User: The target is a RES domain-containing protein from Pseudomonadota. Where does this minibinder sit on it?

Target: MWVCMEAHVTKNESAGLFRKISGRFFRSVLTERLDHVLDPPEASSAGRYHRLGQATLYTSASLEWSIIAISGYMREDQRPRVVVPLLVSDAIVVDQHDRQACEQLGIDRGLSNLSWRSALADGQEPASWRNADIARAAGADGIIDRSRLIPGGWHLNLFRWNALGGPSVEVCGEPVEIKLSENGPKWGL

Starting binder: KKIKEGANPFGKLAEFKEIILSEKTIAIVYLDKKGKPKLIYIYDMKLKKEIEKKDKEFLEKLKQ

Predicted complex (target, then binder):
Amino acid sequence: MWVCMEAHVTKNESAGLFRKISGRFFRSVLTERLDHVLDPPEASSAGRYHRLGQATLYTSASLEWSIIAISGYMREDQRPRVVVPLLVSDAIVVDQHDRQACEQLGIDRGLSNLSWRSALADGQEPASWRNADIARAAGADGIIDRSRLIPGGWHLNLFRWNALGGPSVEVCGEPVEIKLSENGPKWGL
Amino acid sequence: KKIKEGANPFGKLAEFKEIILSEKTIAIVYLDKKGKPKLIYIYDMKLKKEIEKKDKEFLEKLKQ
Repeated sequence: MWVCMEAHVTKNESAGLFRKISGRFFRSVLTERLDHVLDPPEASSAGRYHRLGQATLYTSASLEWSIIAISGYMREDQRPRVVVPLLVSDAIVVDQHDRQACEQLGIDRGLSNLSWRSALADGQEPASWRNADIARAAGADGIIDRSRLIPGGWHLNLFRWNALGGPSVEVCGEPVEIKLSENGPKWGL
Repeated sequence: KKIKEGANPFGKLAEFKEIILSEKTIAIVYLDKKGKPKLIYIYDMKLKKEIEKKDKEFLEKLKQ
């Protein structure tokens, strides 16, 4: 439970725009891309919080949320994944669930909830990019969103990591294989 | 989130927990002896009855 990870007020207290985040997070990737778990997206990739050529590392605050986040993709492509525990240190991020911060920054949290995949499929820019652009321009290391599928769930999405002046991210445990089973768990096998 | 015992892909009694991913999809997280996740299967919810039946049969054999 992340109750102890709330932001502390500093000499920048008048802004109040960011939260400082450290802790254990989870990222699921294709099994064959395990060695690239901390790599930025490929230049041809776009997602909820990254345009082509932009970097975003998508993580979840719990194992369950990381599995939920990729389960739809696994059913579509039938390819196994691994979930990797990550230790994140000192990420200074915009929390889209902080109404005052969002109001001051001009972030409309609702835009981040719209389907980025549908927008791209229709040849349109995802509405969520506006919020990511604002957070990047404000100098944040990343942005937090809340999962609409599981109450209390949230995701940490980093724009930079393991660079001077930014948060550190390292693998902190054994990867766990995620397989799709058409027949359920195998008994005695 | 309950921890259950049952059959697993290793052919041994193991602890696991279930995660409901959607109305159609469920995950089973098999745990090692320290309670840490070791292997995760995602499967169709409609298989749930079959899985419960086989787990019950497996557990009955272990009580002998």

Model: The site combines a helical surface, a strand and the loop that follows it. The binder's fourth strand pairs with the target strand through backbone hydrogen bonds from I40 and I42, while its helix lies against target residues E182 to W187. All structures and binding effects here are model predictions, and experiments might show something different.

User: What does D to P at position 44 of the binder do?

Model: It is predicted to strengthen binding, and this candidate becomes the incumbent, the design to beat. On the fourth strand, aspartate only grazes target S181, whereas proline rests against target E182. Removing a negative charge beside that glutamate may help, although binder I51 loses contact with target G184.

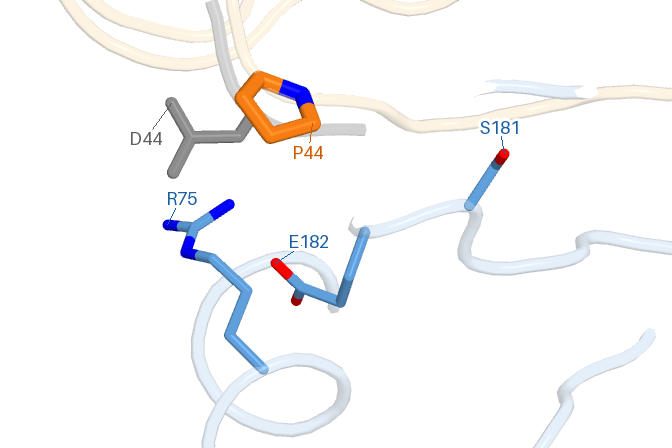
D to P at position 44, with the old side chain gray, the new orange, and target R75, S181 and E182 blue. The close-ups each come from a single predicted structure, whose polar contacts are dashed; the description keeps to bonds found in a majority of the models.

User: How about P to I at position 9, I to W at 40 and P to Y at 44?

Model: Together they are predicted to be very damaging, with no reliable binding pose. Binder I40 nestles among target I67, V176 and I178, where tryptophan may be too large, but the other substitutions could also contribute.

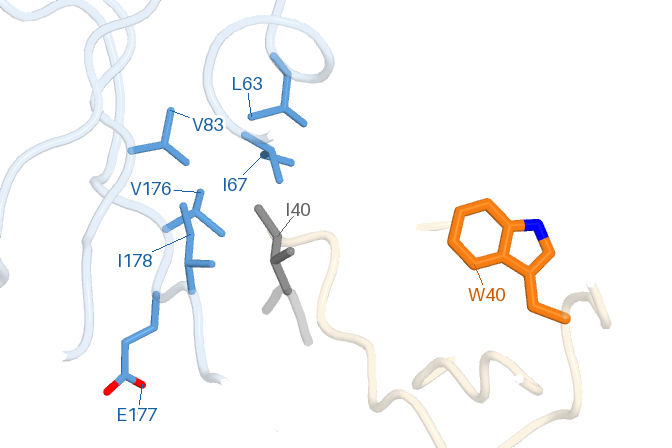
I to W at position 40, overlaid on the incumbent's pose near target I67, V176 and I178.

User: And I to Y at position 40, L to Q at 47 and I to F at 51?

Model: This is expected to be a much weaker binder. It alters the paired strand and two helix residues that touch target N183, P185 and W187. Without a dependable pose, the cause stays open.

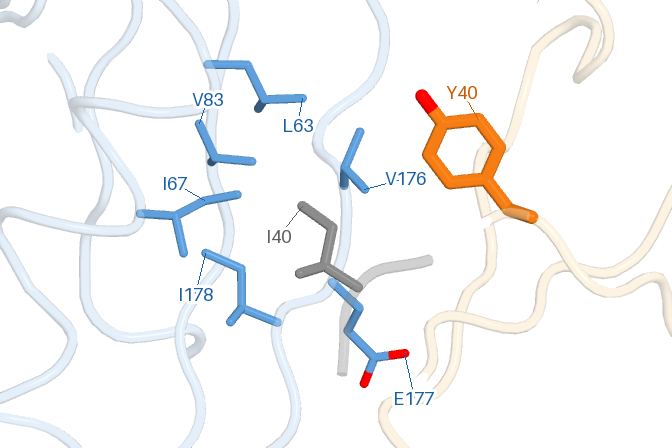
I to Y at position 40, overlaid near target L63, I67 and I178.

User: What about P to Y at position 9, K to F at 38 and Y to K at 43?

Model: Predicted binding weakens sharply, and the candidate cannot be placed with confidence. All three original residues only brush the target, so their contacts do not explain the loss.

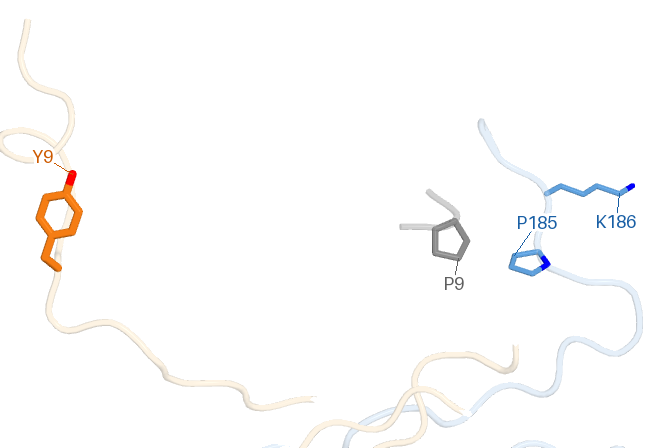
P to Y at position 9, overlaid near target P185 and K186.

User: P to I at position 37, I to S at 40 and K to F at 54?

Model: The set is predicted to be highly damaging and gives no trustworthy pose. Serine may leave the hydrophobic space around binder I40 unfilled, but P37 against target L63 and K54 against target W187 are replaced too.

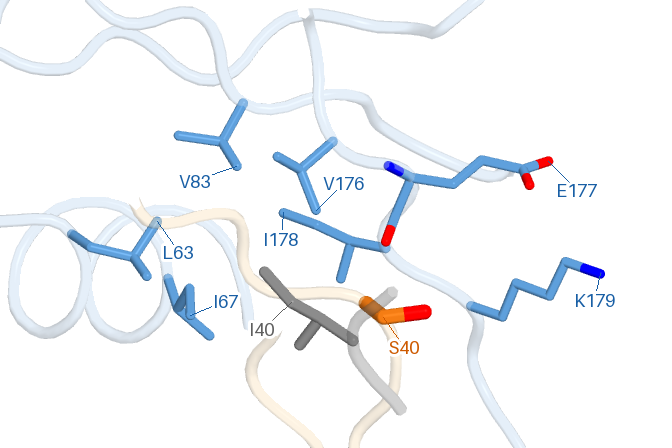
I to S at position 40, overlaid near target I67, V176 and I178.

User: What follows from I to L at position 19, I to N at 40 and K to R at 54?

Model: Much weaker binding is expected, with no settled pose. The substitutions at 19 and 54 are conservative, so polar asparagine among hydrophobic target residues is the natural suspect, though it is not tested alone.

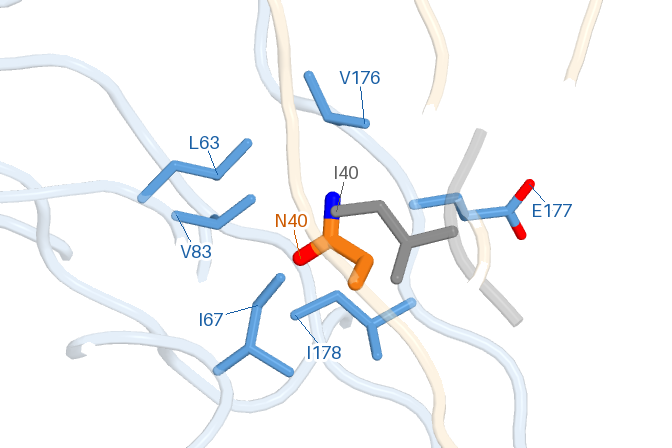
I to N at position 40, overlaid near target I67, V176 and I178.

User: And A to F at position 7, L to T at 47 and D to I at 55?

Model: These are predicted to weaken binding greatly. Binder A7 and D55 lightly touch target W187, and L47 lies against target N183. The fit along that loop may suffer, but no reliable pose shows how.

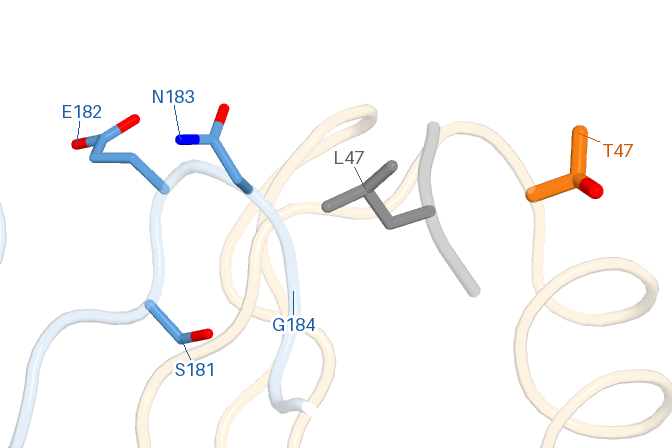
L to T at position 47, overlaid near target E182, N183 and G184.

User: What does I to R at position 19 do alone?

Model: It is predicted to be severely damaging, leaving no credible pose. Binder I19, on the second strand, rests against target E64. Arginine could in principle pair with that glutamate, so the result suggests that compact nonpolar packing matters more here than opposite charge.

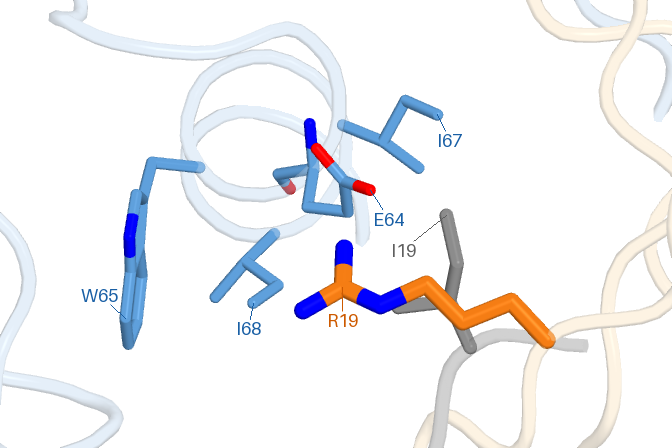
I to R at position 19, overlaid near target E64, I67 and I68.

User: How about L to S at position 39?

Model: This candidate is expected to be a much stronger binder and becomes the incumbent. Leucine on the fourth strand lies against target E177 and K179, while serine only skims V176 and E177. Elsewhere, binder Y30 and the backbone of A7 gain hydrogen bonds to target K186, and binder I28 meets target P185. The smaller side chain may let that target loop settle closer.

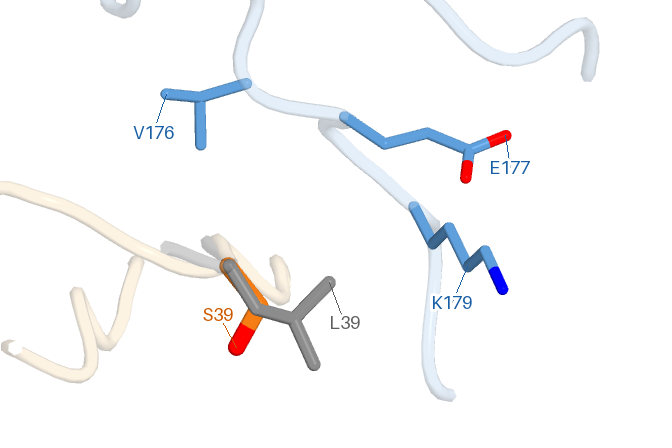
L to S at position 39, with target V176, E177 and K179.

User: Y to D at position 41, I to Q at 42 and Y to I at 43?

Model: A large loss of binding is predicted, with no convincing pose. Binder I42 contacts target M74, I178 and L180, and both flanking tyrosines reach target S181 and P185. Replacing all three probably strips packing from the paired strand.

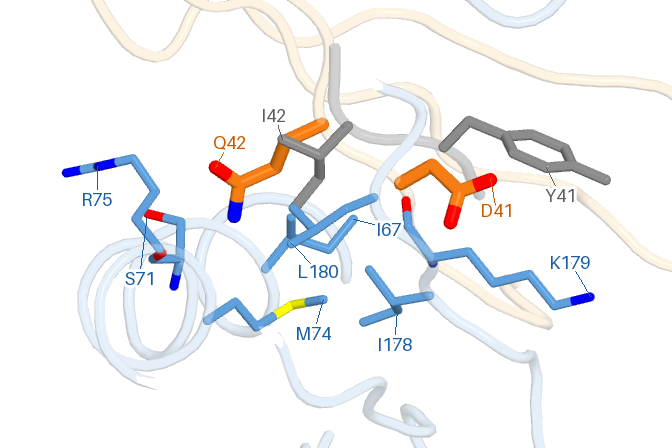
I to Q at position 42 and Y to D at 41, overlaid near target M74, I178, K179 and L180.

User: What about just I to F at position 42?

Model: It is predicted to weaken binding. Phenylalanine keeps the backbone hydrogen bonds and packing partners of isoleucine and adds target I67, I70 and S71. The contacts alone do not explain the decline; perhaps the ring fits less comfortably than a branched side chain well suited to strands.

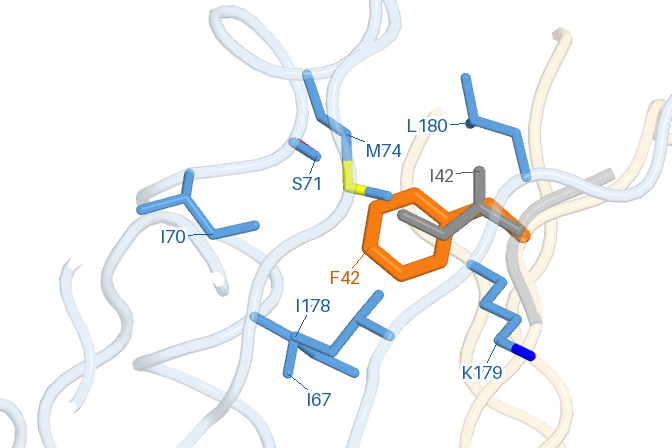
I to F at position 42, with target I67, I70, S71, M74, I178 and L180.

User: And T to D at position 25?

Model: This is predicted to be tolerated, with no clear gain, so the incumbent stays. On the third strand, a glancing contact with target R75 becomes a salt bridge. Losses elsewhere may offset it, including binder K17's salt bridge to target E64 and binder A7's hydrogen bond to target K186.

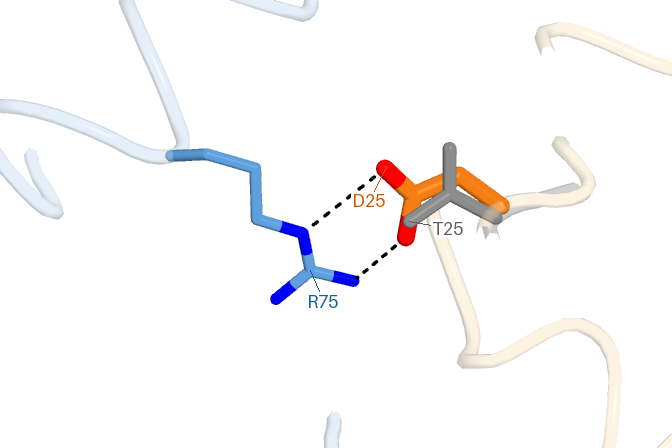
T to D at position 25, with target R75.

User: Y to E at position 30?

Model: The prediction is for much weaker binding. Tyrosine on the third strand hydrogen bonds to target K186, whereas glutamate holds no steady contact despite its complementary charge. Binder A7 also loses its bond to K186, and binder I28 and Y41 lose target P185, suggesting that the ring helps seat this loop.

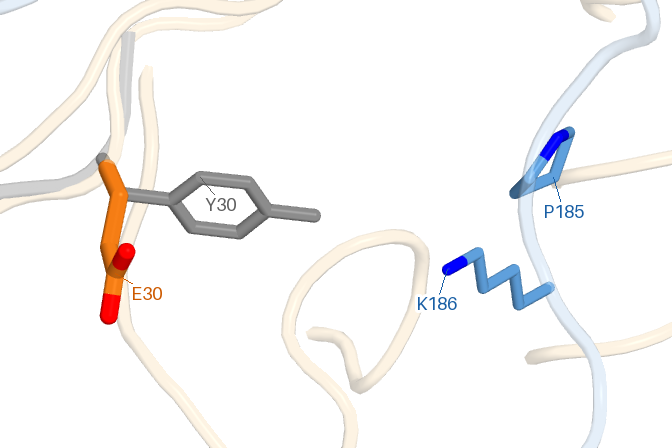
Y to E at position 30, with target P185 and K186.

User: What does I to V at position 19 do?

Model: Predicted binding is essentially unchanged, and the incumbent stays. Valine touches target E64 and I68 just as isoleucine does, so a slightly smaller branched side chain seems sufficient.

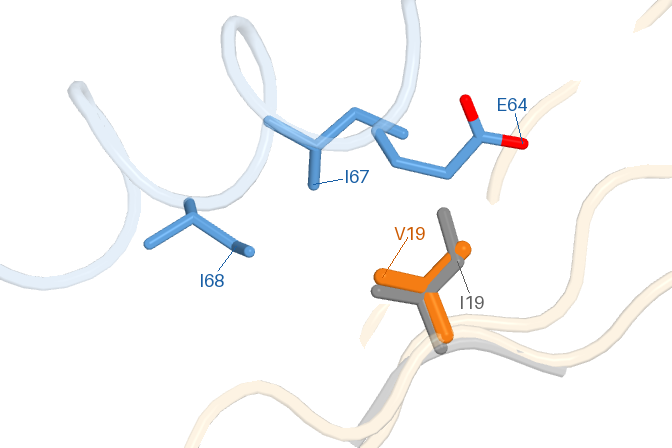
I to V at position 19, with target E64, I67 and I68.

User: And K to Y at position 17, with I to V at 19 and T to D at 25?

Model: The combination is predicted to be advantageous and becomes the incumbent. On the second strand, Y17 trades lysine's salt bridge with target E64 for a hydrogen bond and packing, while binder K1 gains a salt bridge to that glutamate. Binder V19 keeps its contacts, and D25 both lies against target R75 and pairs with its charge. Some contacts with target P185 and K186 are lost. The substitutions at 19 and 25 are each neutral alone, so the gain may come from tyrosine or from their joint action.

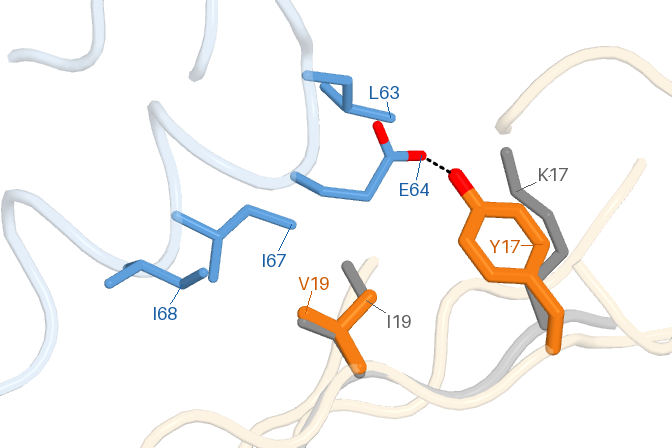
I to V at position 19 and K to Y at 17, with target L63, E64, I67 and I68.

User: How about K to I at position 38?

Model: It is predicted to be tolerated without improving binding, and is not kept. Either side chain at this fourth-strand position scarcely reaches target V176. Elsewhere, contacts return at target P185 and K186 while others go at W187 and R75, possibly cancelling out.

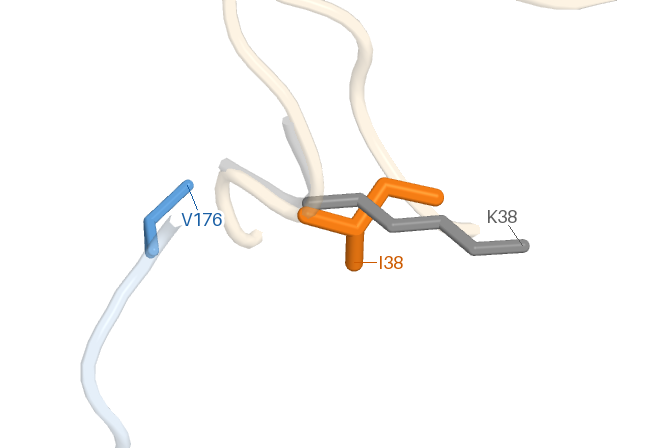
K to I at position 38, with target V176.

User: Y to F at position 30, I to Y at 40 and K to R at 54?

Model: This candidate is expected to be a far weaker binder, with no reliable pose. Tyrosine may crowd the hydrophobic patch around binder I40, though its effect cannot be separated from the substitutions near target P185 and W187.

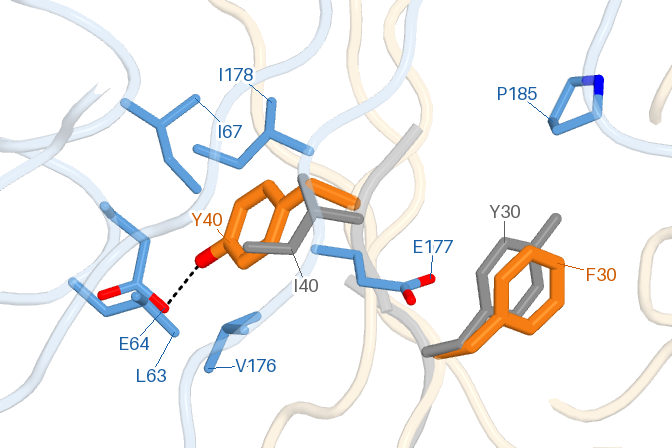
I to Y at position 40 and Y to F at 30, overlaid near target I67, V176, I178 and P185.

User: Which design comes out best, and what does this target want?

Model: The best carries K to Y at position 17, I to V at 19, T to D at 25, L to S at 39 and D to P at 44. It is expected to be a much stronger binder than the start, and its interface is confidently predicted.

Final binder: KKIKEGANPFGKLAEFYEVILSEKDIAIVYLDKKGKPKSIYIYPMKLKKEIEKKDKEFLEKLKQ

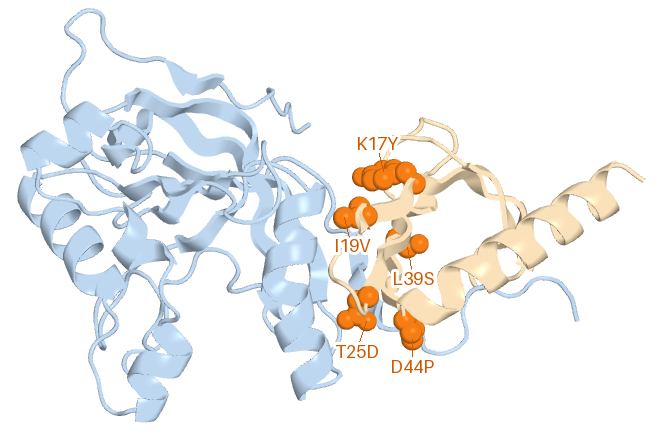
The final complex, with the target pale blue, the binder pale orange and side chains that differ from the start as orange spheres.

The predictions favor a binder strand paired with target E177 to S181, with isoleucine at 40 and 42 against the neighboring hydrophobic surface, a small serine at 39 and proline at 44. Facing the target's helical surface, they favor isoleucine or valine at 19, and the combination of tyrosine at 17 by target E64 with aspartate at 25 by target R75. Along the target loop, they favor keeping tyrosine at 30, while the binder's helix covers target W187 with I51, K54, D55 and F58.

They argue against arginine at 19, glutamate at 30 and phenylalanine at 42, so neither opposite charge nor extra contact is enough by itself. They also favor leaving I40 alone: every candidate with an aromatic or polar replacement is predicted to bind far more weakly, although each carries other substitutions too.